# Editing a minibinder against an archaeal GYD domain-containing protein

The target is a GYD domain-containing protein from Archaea.

Target sequence: MHFVTLIRFKKKLTKEDVDRTDRIIRENPSVKVREMLWTFGHYDGILVAEAPDAETYLKFILQFTDYLSTETLAAFPREQALKLAGLR

Starting binder: SSALEEAIIAVKNFLIERGIRVERLTPKEAKKVEREIYEALGGEFSDEDLQAIFQAIDAVVASQ

The predicted pose of the binder on its target:
Amino acid sequence: MHFVTLIRFKKKLTKEDVDRTDRIIRENPSVKVREMLWTFGHYDGILVAEAPDAETYLKFILQFTDYLSTETLAAFPREQALKLAGLR
Amino acid sequence: SSALEEAIIAVKNFLIERGIRVERLTPKEAKKVEREIYEALGGEFSDEDLQAIFQAIDAVVASQ
């Protein structure tokens, strides 16, 4: 399954928080991080990932919620969605 | 982390510390904030990295 998580900082982000984020990603290899973008605007970052199911992804995301605000969307790649609809 | 990533985090922390929401700025306010960021961070990060961030801020402000 594909997921998009929109991120806002709850507080100033420390070097320790960045290192912790990198560690959590490394320690959860069942979540495949495809893109991680820093953004300016309403959100501070975007995480695009694949996981085997929603429970696996939720357990991964919950490890960030003490220092990040997150909003998660379930998603399909556009070409996959077109194939499912019979348009490709 | 890349040098650009470190600059992005520093700029975001500057904005958070001052309660600044980039998406709520007028173009004039954005230029004032960018000057303040440059005064605070210009000695720590390259002009190239900070200018890339300012162009991103300008694009967000212009899209509002």

All structures and outcomes here come from computer predictions scored at the interface, not from measurements.

## Round 1: Ile16 to Phe

Changing Ile16 to Phe improves predicted binding. In the binder's first helix, Ile16 lies against the target's Phe9, Lys11 and Lys12. The phenyl ring keeps those neighbours and also reaches Lys10. Lysine is charged only at its tip, and a broad ring probably covers more of the nonpolar stems and backbone of this loop. The edit is carried forward.

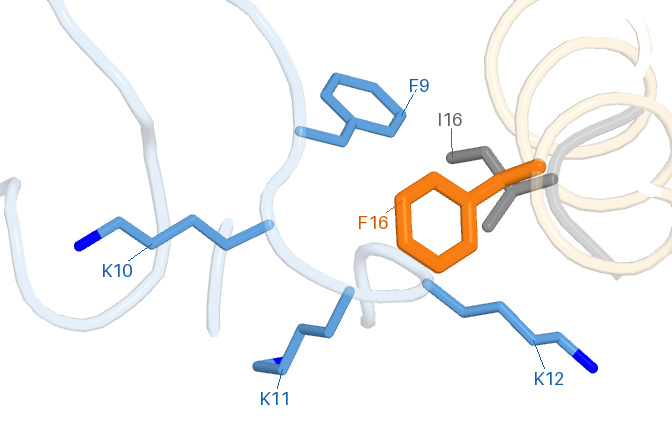
Ile16 to Phe beside target Phe9, Lys10, Lys11 and Lys12, with the old side chain gray, the new one orange and target residues blue. Only one of the repeated predictions is pictured each time, with dashes for its possible hydrogen bonds; the discussion ignores those that don't recur across predictions.

## Round 2: Glu5 to Arg, Arg21 to His, Glu23 to Leu

With Glu5 to Arg, Arg21 to His and Glu23 to Leu, the variant is far inferior by the score and is set aside. In the first helix, Glu5 touches and hydrogen-bonds to target Trp38, whereas Arg5 pairs with target Asp22 instead. In the following loop, His21 and Leu23 lose their predecessors' hydrogen bonds to target His42, although Leu23 stays against Gly41 and His42. Binder Phe16 also slips off target Phe9. The lost polar contacts may matter, but no single edit can be blamed.

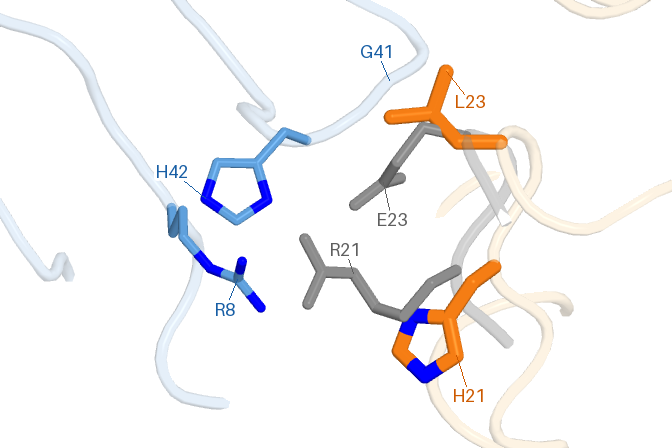
Glu23 to Leu and Arg21 to His, with target Arg8, Gly41 and His42.

## Round 3: Glu17 to Tyr

Replacing Glu17 with Tyr gives a much poorer predicted binder, so Glu stays. From the first helix, Glu17 forms a salt bridge with target Lys12. Tyrosine can rest against that lysine but has no negative charge to offer, which likely explains the loss.

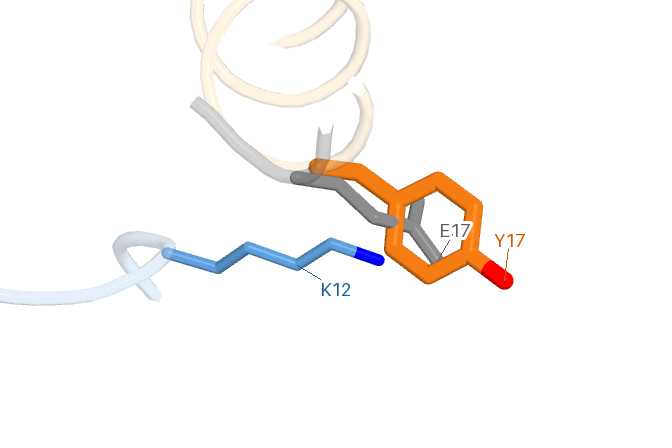
Glu17 to Tyr, next to target Lys12.

## Round 4: Lys12 to Leu

The binder's Lys12 to Leu edit is superior by the score and joins the best design so far. This first-helix lysine sits among the target's Phe9, Trp38 and Phe40, with a salt bridge to Asp44 and a hydrogen bond to the Thr39 backbone. Leucine gives up both polar links and keeps the aromatic neighbours. Binder Ile9 now meets target Leu13, and binder Val11 meets target Phe40, while binder Val60 eases away from that ring.

Burying a charge means stripping water from it, a cost that a salt bridge does not always repay. A nonpolar side chain seems to suit this aromatic patch better.

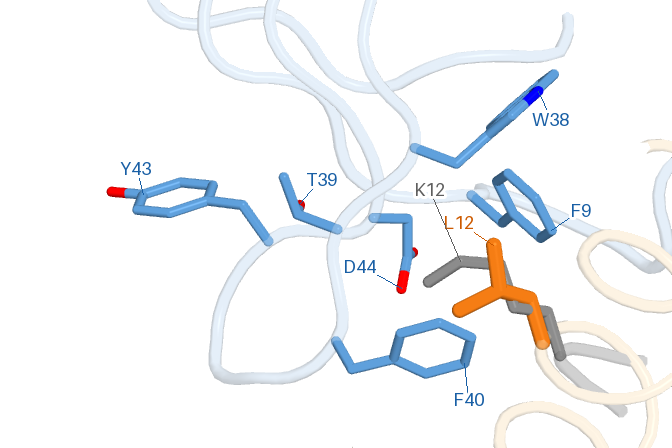
Binder Lys12 to Leu among target Phe9, Trp38, Thr39, Phe40, Tyr43 and Asp44.

## Round 5: Ile9 to Gln, Glu23 to Thr, Val60 to Met

Combining Ile9 to Gln, Glu23 to Thr and Val60 to Met sharply reduces predicted binding, and the edits are dropped. Beforehand, Ile9 touches target Leu13 and Trp38, Glu23 hydrogen-bonds to target His42, and Val60, in the third helix, grazes target Phe40. The variant cannot be placed reliably on the target, so its contacts are unknown. A polar glutamine at a nonpolar site is one possible cause.

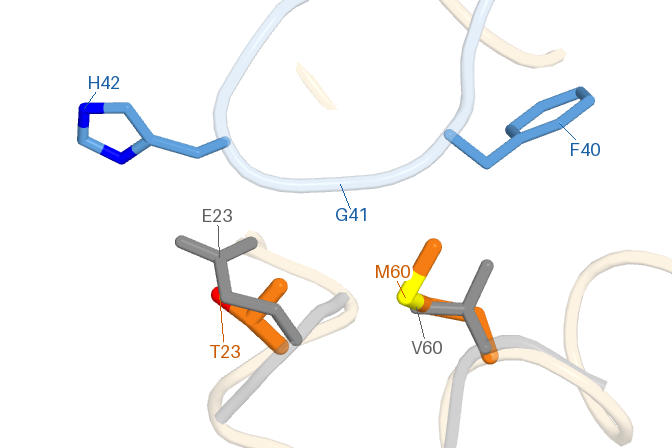
Glu23 to Thr and Val60 to Met, with target Phe40, Gly41 and His42.

## Round 6: Arg21 to Asp

Arg21 to Asp leaves predicted binding essentially unchanged, and Arg is retained. The arginine hydrogen-bonds to target His42 but sits near the like charge of target Arg8. Aspartate makes no lasting contact, and the binder also loses Leu15's contact with target Phe40 and a hydrogen bond from Glu23 to His42. Relief from repulsion may offset those losses.

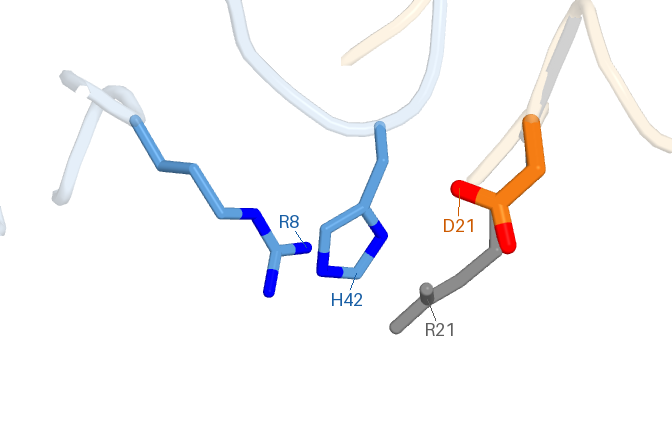
Arg21 to Asp, near target Arg8 and His42.

## Round 7: Phe16 to Tyr

After Phe16 to Tyr, the design is about level by the score, so Phe remains. Tyrosine covers the same target stretch, Phe9 through Lys12, and adds a hydrogen bond to the Lys10 backbone. The shared ring appears to do the work, with the new bond perhaps only replacing one to water.

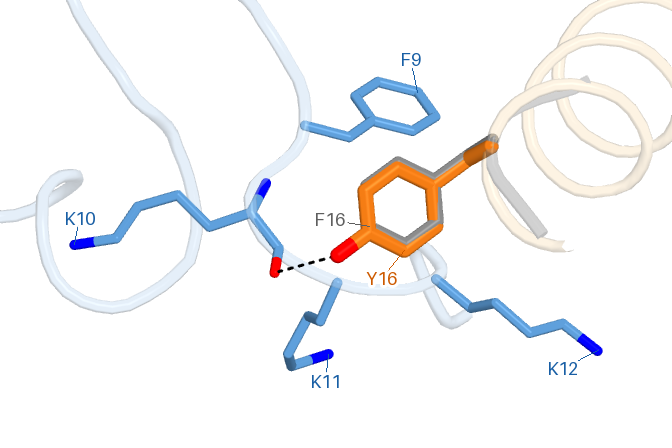
Phe16 to Tyr against target Phe9, Lys10, Lys11 and Lys12.

## Round 8: Val22 to Ser, Glu23 to Asn, Glu39 to Gln

Together, Val22 to Ser, Glu23 to Asn and Glu39 to Gln make a better predicted binder, and all three are carried forward. In the loop, Val22 only brushes target Gly41, while Ser22 hydrogen-bonds to its backbone. Asn23 stays against target Gly41 and His42, keeping the bond to the His42 backbone but losing the one to its side chain. Binder position 39, in the second helix, stays clear of the target either way.

The unedited Arg21 now bonds to the target's Gly41 backbone, leans on His42 and forms a salt bridge with Asp44. A better-seated loop is a plausible explanation, though the credit belongs to the set.

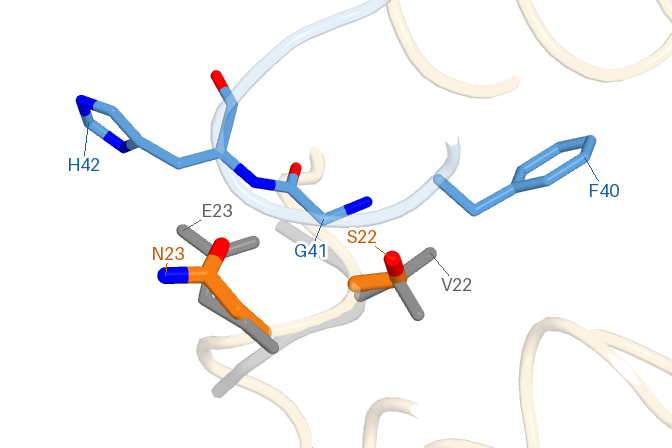
Glu23 to Asn and Val22 to Ser, with target Phe40, Gly41 and His42.

## Round 9: Arg21 to Gln, Ile53 to Val, Ala56 to Val

Arg21 to Gln, Ile53 to Val and Ala56 to Val yield a design that is inferior by the score and is not kept. Gln21 hydrogen-bonds to target His42 but gives up arginine's links to Gly41 and Asp44. Both third-helix valines touch target Phe40, which Ala56 only skims, and binder Ile9 loses target Leu13. The missing salt bridge may contribute, but it is not tested alone.

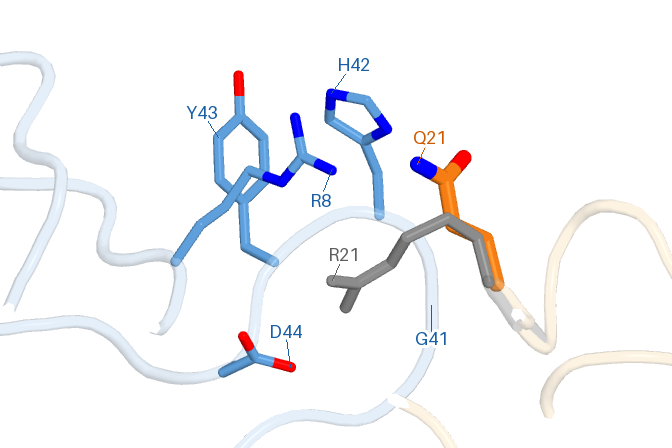
Arg21 to Gln, with target Arg8, Gly41, His42, Tyr43 and Asp44.

## Round 10: Phe16 to Arg

With Phe16 to Arg, predicted binding is reduced, and the edit is discarded. Arginine hydrogen-bonds to the backbone of target Phe9 and Lys10 and still touches Lys11. However, it loses the ring's contact with target Lys12, and binder Glu17 loses its salt bridge to that residue. A flexible positive side chain probably suits this lysine-rich loop less well than a neutral ring.

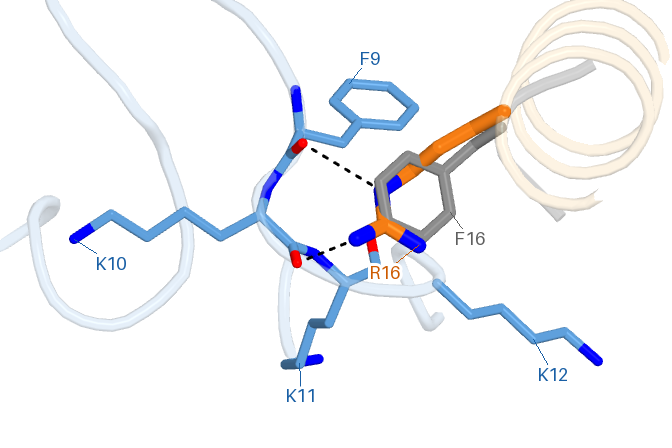
Phe16 to Arg beside target Phe9, Lys10, Lys11 and Lys12.

## Round 11: Ile53 to Asp

Ile53 to Asp produces a far poorer predicted binder, so Ile stays. Ile53 lies against target Phe40, and the variant has no dependable predicted placement. A carboxylate is likely costly beside that nonpolar ring, and it might also unsettle the binder's third helix.

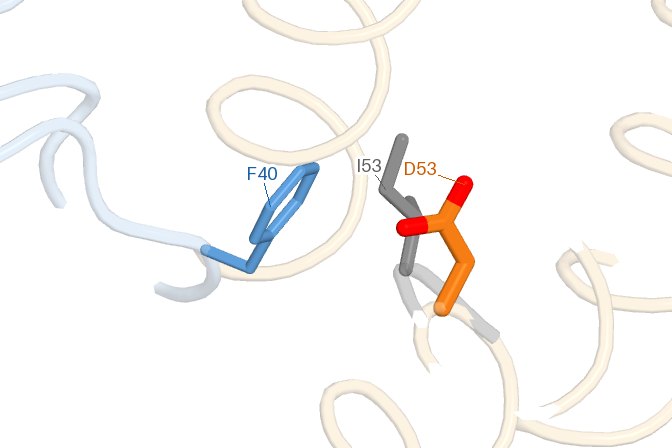
Ile53 to Asp near target Phe40, with the variant overlaid on the earlier design's pose.

## Round 12: Leu15 to Glu, Arg21 to Tyr, Ile57 to Val

The combination of Leu15 to Glu, Arg21 to Tyr and Ile57 to Val is much inferior by the score and is left behind. Leu15, in the first helix, rests on target Phe40, which Glu15 hardly reaches, while Val57 keeps isoleucine's contact with the ring. Tyr21 touches target His42 and bonds to Arg8 but abandons Gly41 and Asp44. Binder Ser22 trades its Gly41 bond for contact with Phe40, and binder Ile9 loses target Leu13. Weaker nonpolar cover and a disturbed loop could both contribute.

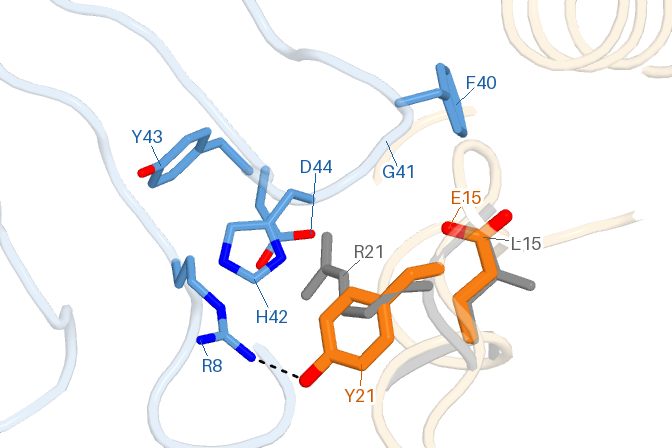
Arg21 to Tyr and Leu15 to Glu, with target Arg8, Phe40, Gly41, His42, Tyr43 and Asp44.

## Round 13: Glu17 to Lys

Swapping Glu17 to Lys reduces predicted binding, and Glu is kept. The salt bridge to target Lys12 disappears, and the new lysine finds no stable partner on the target. Together with the tyrosine result, this points to the value of a negative charge here. The contacts do not explain why tyrosine costs more than reversing the charge.

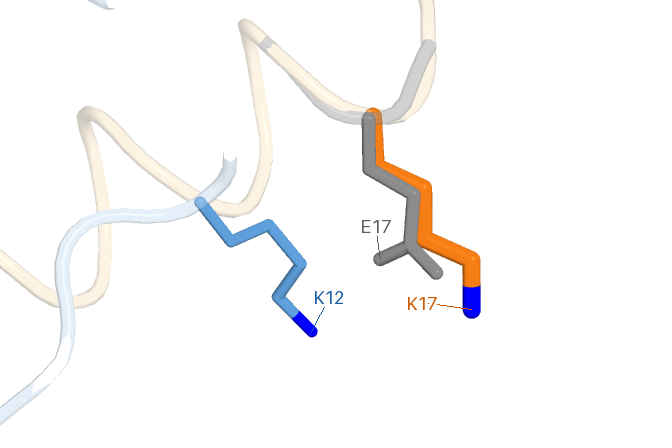
Glu17 to Lys, next to target Lys12.

## Round 14: Asn13 to Val, Ile53 to Val, Ile57 to Leu

When Asn13 to Val, Ile53 to Val and Ile57 to Leu are combined, predicted binding is greatly reduced, and none is adopted. Asn13, in the first helix, touches target Lys12 and hydrogen-bonds to the Leu13 backbone, while both isoleucines meet target Phe40. The modelled arrangement of the variant is too uncertain to read. Valine's side chain cannot hydrogen-bond, which makes position 13 a suspect, although reshaping the third helix's surface may matter too.

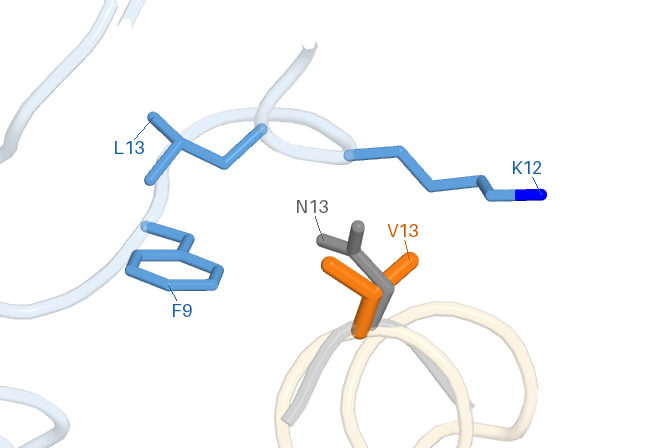
Asn13 to Val near target Phe9, Lys12 and Leu13, with the variant overlaid on the earlier design's pose.

## Round 15: Ile8 to Trp, Leu12 to Val, Arg21 to Ser

Ile8 to Trp, Leu12 to Val and Arg21 to Ser add up to a much poorer predicted binder, which is set aside. Trp8 keeps isoleucine's contacts with target Trp38 and Phe40 and adds Thr39, and binder Ala56 gains Phe40. But the shorter Val12 no longer reaches Trp38, and Ser21 loses arginine's contacts. Binder Glu5 also leaves Trp38, and binder Ile9 leaves target Leu13. Redistributing bulk along the first helix may spoil its fit, though the loop edit confounds that reading.

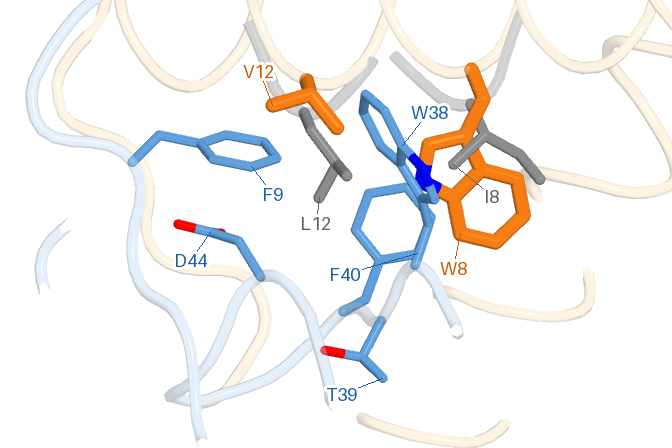
Leu12 to Val and Ile8 to Trp, with target Phe9, Trp38, Thr39, Phe40 and Asp44.

## Round 16: Ile53 to Met

For Ile53 to Met, predicted binding is about unchanged, and the best design so far keeps Ile. Methionine maintains the contact with target Phe40, and binder Ala56 moves against the ring too. Considering the aspartate result, nonpolar character seems more important here than exact shape.

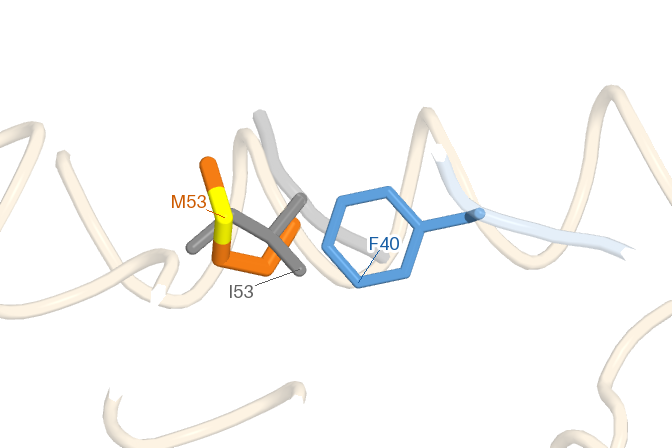
Ile53 to Met against target Phe40.

## Round 17: Phe16 to Leu, Glu17 to Lys, Ala56 to Ser

Phe16 to Leu, Glu17 to Lys and Ala56 to Ser leave the design far inferior by the score, and the edits are dropped. Of the ring's target neighbours, Leu16 retains only Lys11. Lys17 again forfeits the salt bridge to target Lys12, while Ser56 comes closer to target Phe40 than alanine does. Glu17 to Lys alone costs less, so the other edits probably add to the loss, plausibly through the missing ring.

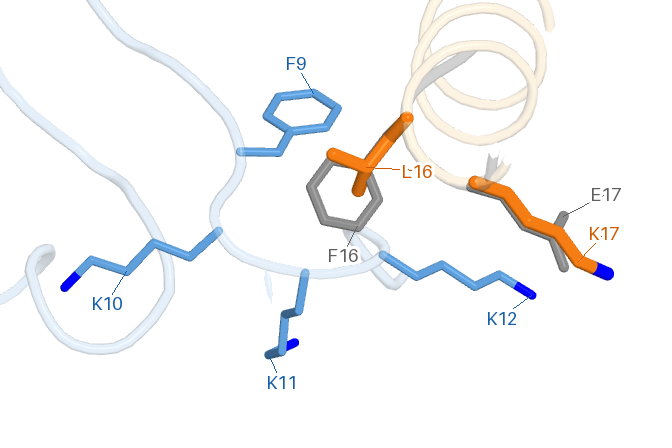
Phe16 to Leu and Glu17 to Lys, with target Phe9, Lys10, Lys11 and Lys12.

## The final design

The best design overall comes from round 8 and carries Lys12 to Leu, Ile16 to Phe, Val22 to Ser, Glu23 to Asn and Glu39 to Gln. It is a far better predicted binder than the starting design, and its interface is modelled with confidence.

Final sequence: SSALEEAIIAVLNFLFERGIRSNRLTPKEAKKVEREIYQALGGEFSDEDLQAIFQAIDAVVASQ

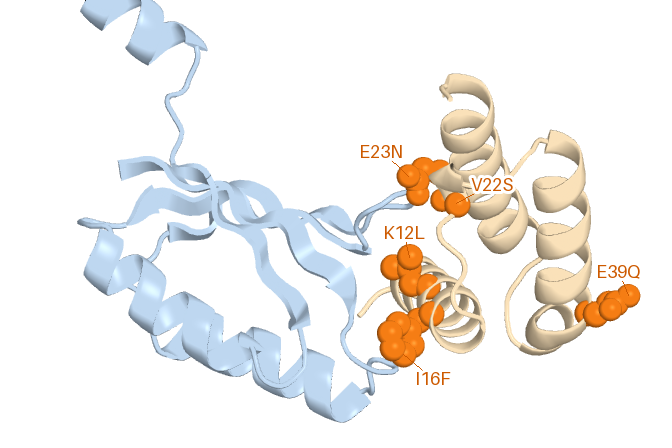
The whole final complex, with the target pale blue, the binder pale orange and side chains that differ from the start shown as orange spheres.

## What this target wants from a binder

The predictions favor nonpolar cover for the target's Phe9, Trp38 and Phe40. Binder Leu12 touches all of them and is preferred to lysine. Ile8 and Ile9 flank Trp38, while Ile8, Val11, Leu15, Ile53, Ile57 and Val60 gather around Phe40. Methionine is tolerated at binder position 53.

Along the target's lysine-rich loop, they favor a neutral aromatic ring, Phe or Tyr, at binder position 16, and glutamate at 17 to pair with target Lys12.

The remaining polar contacts rest on weaker evidence, mostly from combined edits. Binder Glu5 bonds to target Trp38, and Asn13 to the target's Leu13 backbone. Binder Arg21, Ser22 and Asn23 engage target Gly41, His42 and Asp44, although Arg21 is replaceable before its neighbours change.

The predictions argue against lysine at binder position 12, arginine at 16, aspartate at 53 and giving up the negative charge at 17. They also caution against accepting an extra hydrogen bond at the expense of a good nonpolar fit.